User: The target is a DUF192 domain-containing protein from Roseobacteraceae.

Target sequence: MTVTGEWGQARFHVQVADDNAERGRGLMFVEEMPTMAGMLFVYEAPQRASFWMANTLIPLDMIFAAPDGTVTRVHHEAIPHDRTPIDGGDNVRYVLEINGGLAAQLGISEGDVLQHPAIGPDPALPCR

Starting minibinder: QSELELEERERELEFEIEGTQHYIADVREVIRELEAAGSDDEGEQAFLRFLKDQDFNSQVALAELRRELAETRARLAAVRQ

The two are predicted to dock like this:
Amino acid sequence: MTVTGEWGQARFHVQVADDNAERGRGLMFVEEMPTMAGMLFVYEAPQRASFWMANTLIPLDMIFAAPDGTVTRVHHEAIPHDRTPIDGGDNVRYVLEINGGLAAQLGISEGDVLQHPAIGPDPALPCR
Amino acid sequence: QSELELEERERELEFEIEGTQHYIADVREVIRELEAAGSDDEGEQAFLRFLKDQDFNSQVALAELRRELAETRARLAAVRQ
């Protein structure tokens, strides 16, 4: 999958979590992850997103996106083990979780675009 | 532990087991796809190694969750006697 912004593009290798059990599990118990690896959470419909770091051992950045893949919010460096809910805002259909601090390092921000085959049917930036 | 606490733990374990099973299935599917593609890309190979480690570690975690679920169910049966 690719994230595109004014800063350029970055390619990530992702697992997809597209049911309740997979999303609930997320990246729990992962002790380390390759720099450009992540997880793409896919919801059946847009909703208000709420995430937490229960049983999550590494810091993560959470990138919340609208149905067309446009980034609407970035939560930087979520704290491992923190059970405080993180509000992703409204109209979220996709969430990309990556290694904590990497979104800031690359310049990933609101208005950037996620590209993945699971994003649709009307993506802001279609896959090639 | 109260019956209510044990019932809540049972539900949590059932959800974690289901999530872990689905995670393993997804991990194995991606491993098959990456191996079939046969790319020499260094980033893709690092991801493949990560997924293989996740398959192994998740199998261990699944076995542990199943043991805890069995123990929780035994405690519930005893409390409900």

All structures and outcomes here are computed predictions, not binding measurements.

What does E18V/F47R do to the binder?

Advisor: Predicted affinity falls sharply. In the starting design, Glu18 on helix 1 rests against the target's Ala21, and Phe47 on helix 2 lies against the target's His13, Val14 and Ala37. The candidate cannot be placed reliably, so its contacts are unknown. A charged arginine may suit that partly nonpolar patch poorly, but either substitution could be responsible. The starting design remains the current lead.

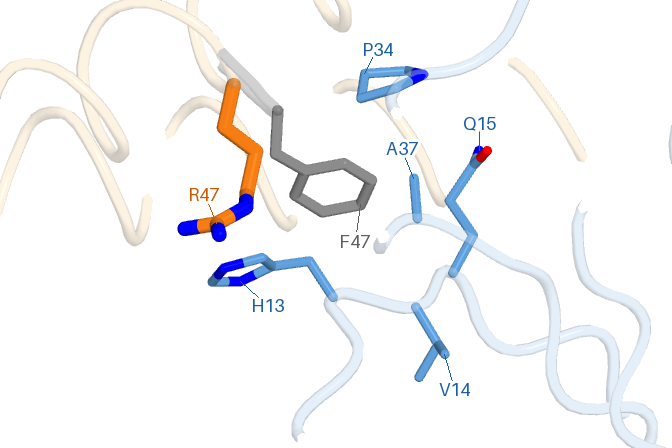
F47R is overlaid on the earlier pose, with the old side chain gray, the new one orange, and target residues including His13, Val14 and Ala37 blue. Here and below, any dashes link polar atoms that lie close in one sampled model; the text follows the consensus of the predictions, so the two can differ.

User: What about S58D?

Advisor: It is predicted to weaken binding greatly and is dropped. Ser58, on helix 2, hydrogen bonds to the target's Arg25. Aspartate might seem a natural partner for arginine, yet no dependable binding pose emerges. The site may need a small, neutral side chain.

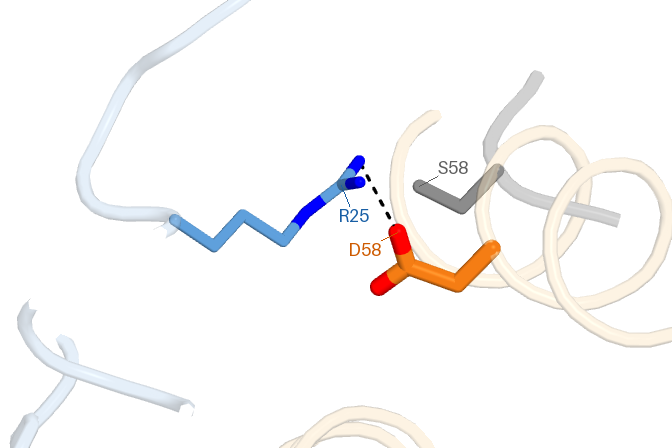
S58D is shown beside the target's Arg25.

User: How does F15N/F47I fare?

Advisor: The predicted effect is strongly negative, so neither substitution is kept. Phe15 on helix 1 lies against the target's Gly24, where the lack of a side chain lets a ring approach the backbone. This candidate removes both that ring and the one at 47, and its placement is uncertain. Lost aromatic packing is a plausible cause, though the two effects cannot be separated.

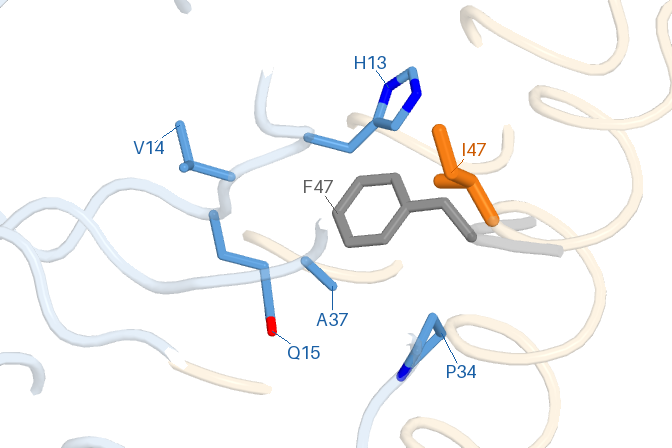
F47I is superimposed on the earlier pose near the target's His13, Val14 and Ala37.

User: And D41L/F47P?

Advisor: Predicted affinity decreases, and the starting design stays. Leucine cannot make the salt bridge between the binder's loop residue Asp41 and the target's Arg11, while proline removes the aromatic ring at 47 and may distort helix 2. Without a trustworthy pose, both explanations are inferences.

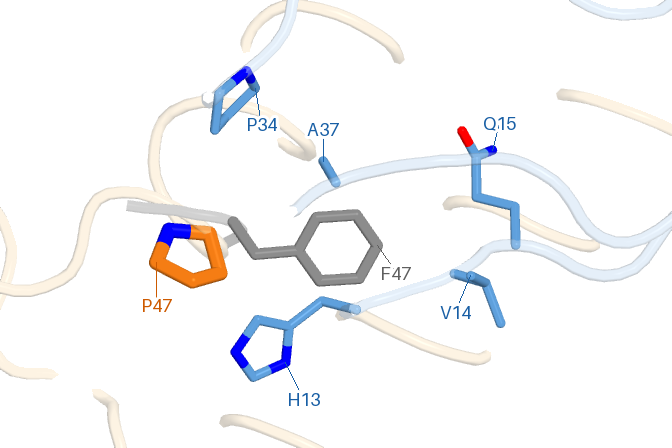
F47P is laid onto the earlier pose beside the target's His13, Val14 and Ala37.

User: What happens with F47Y alone?

Advisor: It is predicted to be tolerated, with no gain, and is not adopted. Tyrosine still meets the target's His13 and Ala37, although the Val14 contact goes, as does the contact between binder Leu51 and target Gln15. Keeping an aromatic ring appears to preserve enough of the fit.

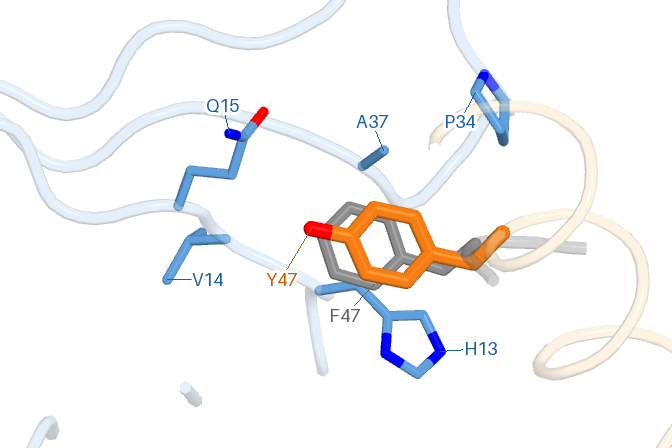
F47Y appears with the target's His13, Val14, Gln15, Pro34 and Ala37.

User: What does D26N do?

Advisor: This substitution is predicted to strengthen binding. Asp26 on helix 1 sits close to the target's Glu22, putting two negative charges together. Asparagine is similar in size but neutral, and it hydrogen bonds to the target's Gln15 and the backbone of Val16. Relief of repulsion and the new bonds may both help. This candidate becomes the current lead.

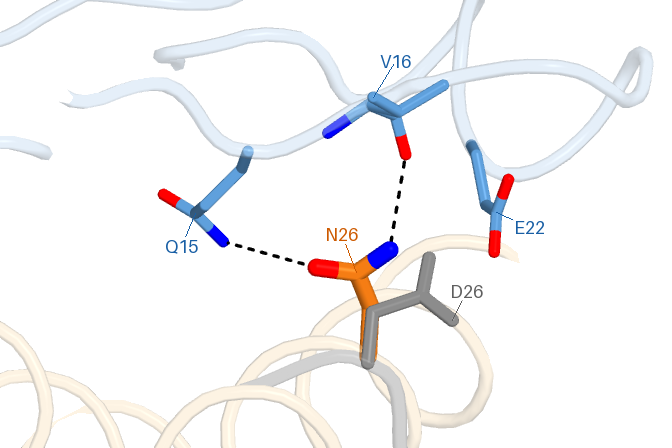
D26N is shown with the target's Gln15, Val16 and Glu22.

User: And V30Q on top of that?

Advisor: Predicted affinity rises, and V30Q joins D26N in the current lead. The binder's Val30, on helix 1, has no lasting contact, whereas the longer, polar glutamine hydrogen bonds to the backbone of the target's Val14. Binder Phe15 also gains contact with target Asn20 and Ala21, and binder His22 with target Glu22. Asn26 loses its bonds to Gln15 and Val16, which suggests that its enduring value is the removal of a charge.

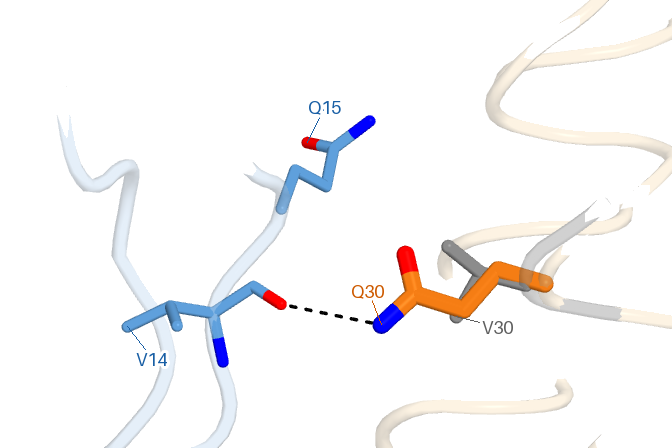
V30Q is drawn next to the target's Val14 and Gln15.

User: How about E18L?

Advisor: Predicted affinity is essentially unchanged, so Glu18 stays. Leucine leans on the target's Ala21 just as glutamate does, suggesting that this contact relies on the side chain's carbons more than its charge.

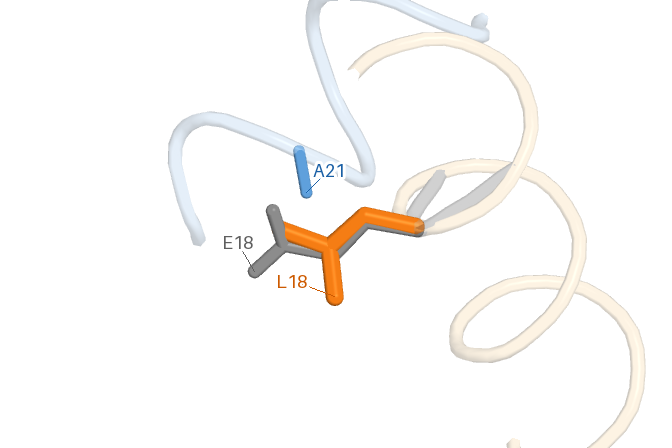
E18L is shown beside the target's Ala21.

User: What is the effect of G19E?

Advisor: It is predicted to be severely damaging. Gly19 on helix 1 only grazes the target's Ala21 and Arg25, and glutamate merely brushes these and Gly24, forming no salt bridge. Binder Phe15 loses its packing against target Asn20, Ala21 and Gly24, although binder Asp41 regains its bridge to target Arg11. Glycine probably lets the helix sit close to the target, and the current lead keeps it.

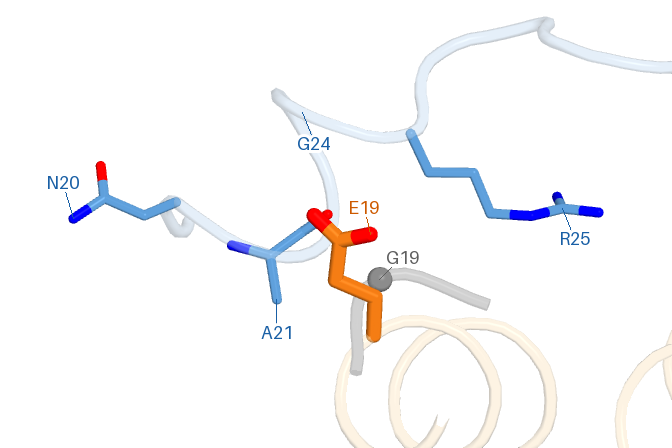
G19E appears among the target's Asn20, Ala21, Gly24 and Arg25.

User: What about G43D/A61V?

Advisor: The pair is predicted to be advantageous, and both helix 2 substitutions enter the current lead. Position 43 only skims the target's His13, whether glycine or aspartate. Ala61 has no stable partner, but the larger valine reaches the ring of the target's Phe29. That nonpolar contact is the likelier explanation, though this candidate alone cannot assign the credit.

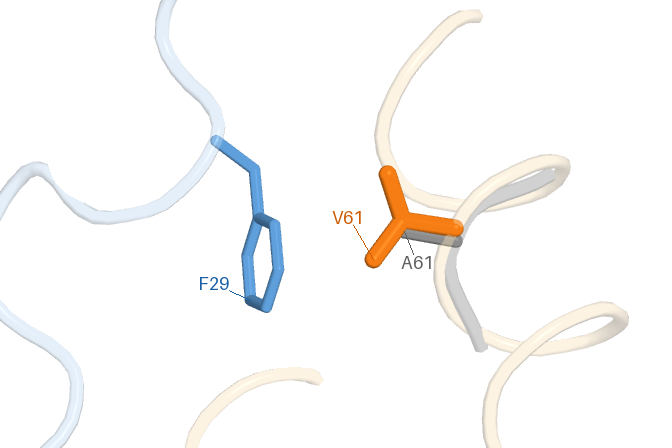
A61V is shown with the target's Phe29.

User: How does F50W compare?

Advisor: The predicted effect is neutral, and Phe50 is retained. On helix 2, it sits against the target's Val30, Met33 and Pro34. Tryptophan keeps the latter two, trades Val30 for Gln15 and Glu32, and hydrogen bonds to the Glu32 backbone. However, binder Asp53 now lies near the like-charged Glu32, and binder Phe15 loses contact with target Asn20. Gains and costs may cancel.

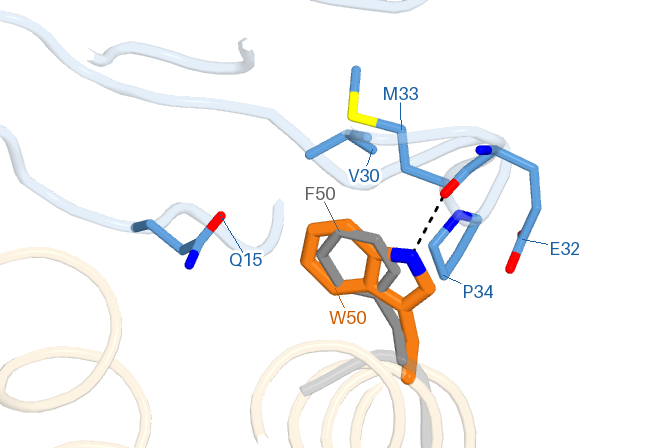
F50W is drawn with the target's Gln15, Val30, Glu32, Met33 and Pro34.

User: And N57R?

Advisor: Predicted affinity holds level, so the current lead stands. Asn57 on helix 2 has no persistent contact, while arginine forms a salt bridge with the target's Glu31. Such a pair may gain little because both charges already interact well with water.

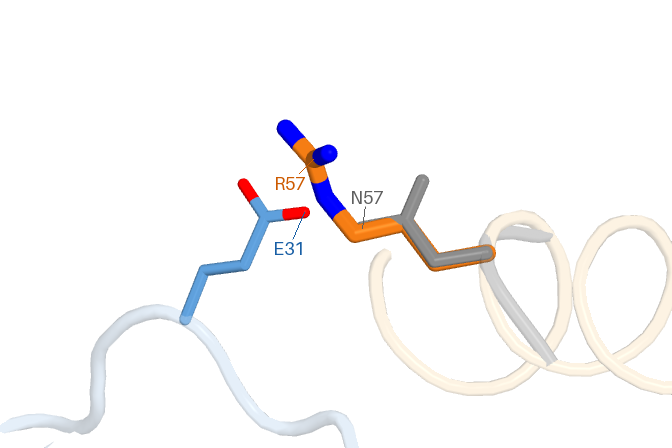
N57R appears beside the target's Glu31.

User: What happens with the reversion D43G?

Advisor: It is predicted to be tolerated, with no real change, and Asp43 stays. Either residue makes only glancing contact with the target's His13. Because this candidate retains Val61, it points to A61V as the source of the earlier pair's gain.

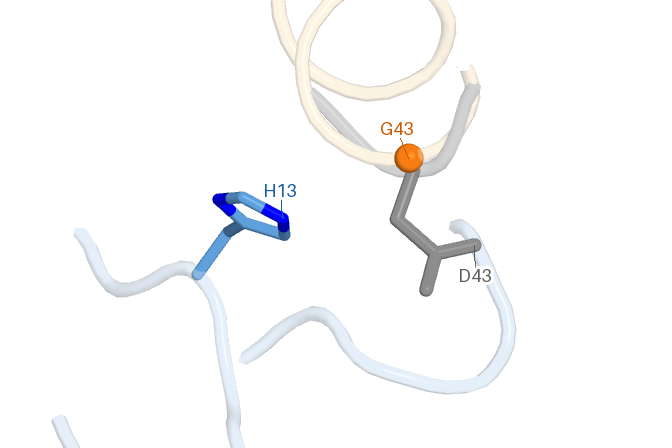
D43G is shown near the target's His13.

User: What does E18L do now that Val61 is present?

Advisor: Again, predicted affinity is about the same. Leucine preserves the contact with the target's Ala21, and binder Phe47 picks up one with target Gln15, to no evident benefit. The substitution is not carried forward.

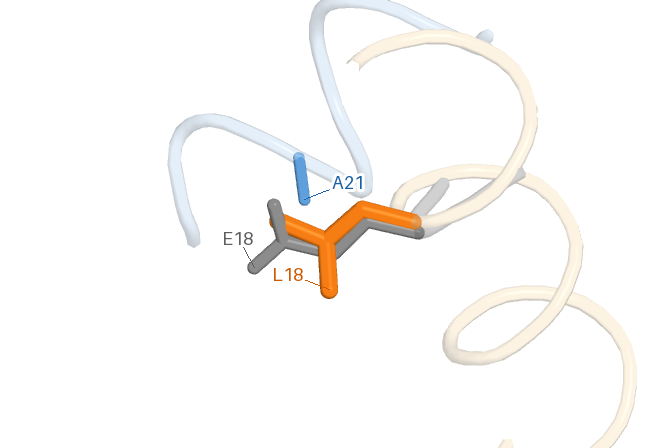
E18L is drawn with the target's Ala21.

User: How about D43Y?

Advisor: It is predicted neither to strengthen nor to weaken binding. Where aspartate hardly reaches the target's His13, tyrosine settles against its Met36, and binder Phe47 again adds target Gln15. Glycine, aspartate and tyrosine all fare alike, so position 43 seems peripheral. The current lead is unchanged.

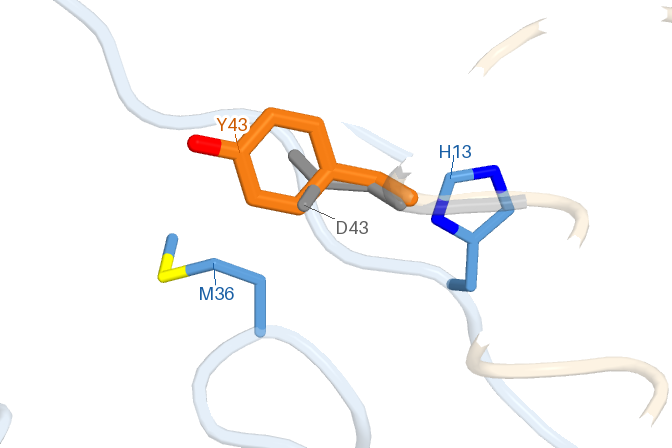
D43Y appears with the target's His13 and Met36.

User: What does F47Q do?

Advisor: Predicted affinity decreases steeply, and Phe47 stays. A flexible, polar amide replaces the ring that covers the target's His13, Val14 and Ala37, and the binder no longer has a convincing pose. As a single substitution, this is the clearest sign that the patch favors an aromatic side chain.

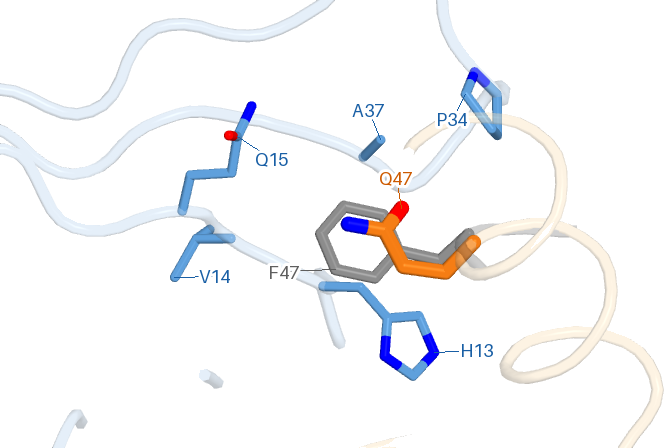
F47Q is overlaid on the earlier pose by the target's His13, Val14 and Ala37.

User: And E16A/F47Y?

Advisor: The predicted effect is negative, so the pair is set aside. Glu16 on helix 1 hydrogen bonds to the target's Asn55, and alanine loses that contact. Tyr47 keeps target His13 and Ala37 but not Val14. Target Gln15 exchanges contact with binder Leu51 for binder Gln30, and the bond from binder Ser58 to target Arg25 disappears. Since F47Y alone is tolerated, E16A is the likelier cause, though that comparison comes from the starting design.

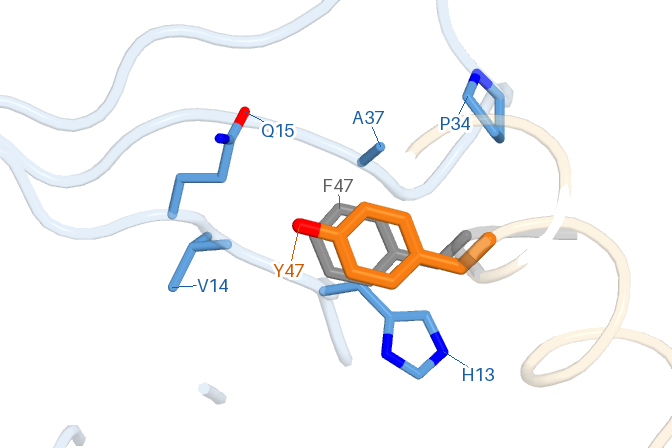
F47Y is shown among the target's His13, Val14, Gln15, Pro34 and Ala37.

User: What about combining F50W/N57R?

Advisor: Together they leave predicted affinity much as it is, and neither is adopted. Trp50 makes the same contacts as before, including the bond to the target's Glu32 backbone, and Arg57 pairs with target Glu31. Possibly offsetting these, binder Asp53 nears Glu32, Phe15 loses target Asn20 and Ala21, and His22 loses target Glu22.

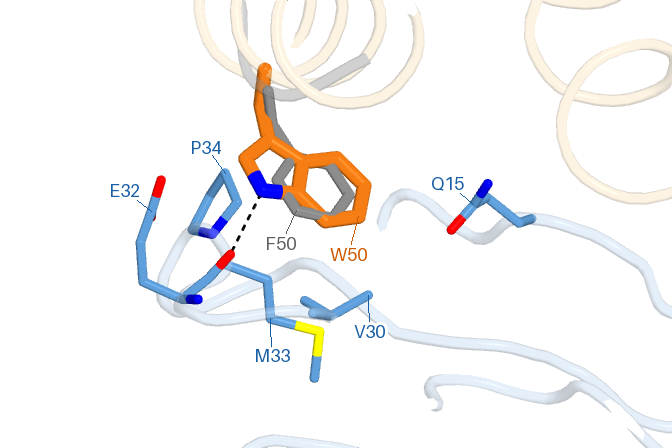
F50W appears beside the target's Gln15, Val30, Glu32, Met33 and Pro34.

User: How does E12N fare?

Advisor: It is predicted to weaken binding. Glu12 on helix 1 forms a salt bridge with the target's Arg83, whereas the shorter, uncharged asparagine finds no regular partner. This charge pair appears to contribute, and Glu12 is kept.

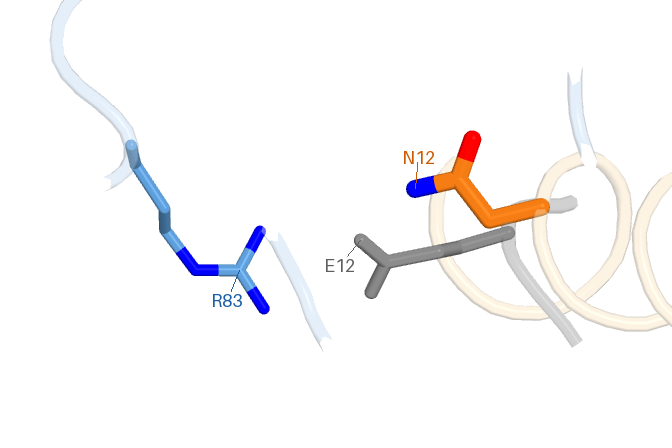
E12N is shown with the target's Arg83.

User: Which design is best overall?

Advisor: The candidate carrying D26N/V30Q/G43D/A61V, with predicted affinity far above that of the start and a confidently modelled interface.

Its sequence: QSELELEERERELEFEIEGTQHYIANVREQIRELEAAGSDDEDEQAFLRFLKDQDFNSQVVLAELRRELAETRARLAAVRQ

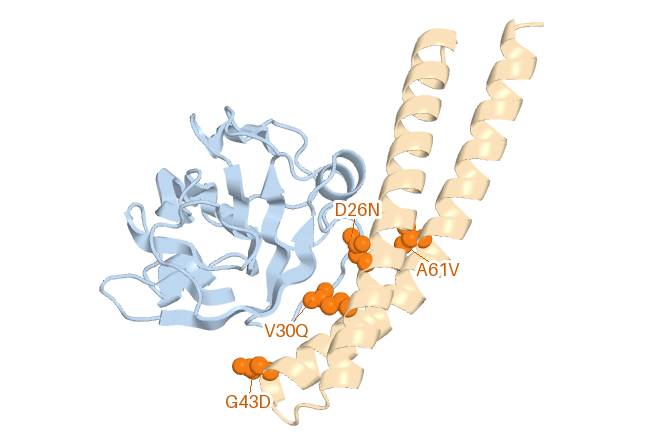
The whole complex shows the target in pale blue and the binder in pale orange, with the side chains of D26N/V30Q/G43D/A61V as orange spheres.

User: What does this target want from a binder?

Advisor: The predictions favor aromatic and nonpolar packing along both helices. Binder position 47 needs an aromatic ring against the target's His13 and Ala37, and valine at 61 usefully reaches the target's Phe29. Binder Phe15 covers target Asn20, Ala21 and Gly24, while phenylalanine or tryptophan at 50 suits target Met33 and Pro34. Binder His22, Tyr23, Glu44, Leu51 and Leu65 also line the interface, though no substitution tests them.

Among polar contacts, the predictions favor glutamate at 12 for the target's Arg83, probably glutamate at 16 for its Asn55, glutamine at 30 for its Val14 backbone, and serine at 58 for its Arg25. Position 26 does better with a neutral amide, which in the final design hydrogen bonds to the target's Glu22.

Binder positions 18, 43 and 57 accept some variation, but added contacts do not automatically raise predicted affinity. The changes to avoid are removing the ring at 47, crowding Gly19 with a side chain such as glutamate, losing the charge at 12, and placing aspartate at 26 or 58.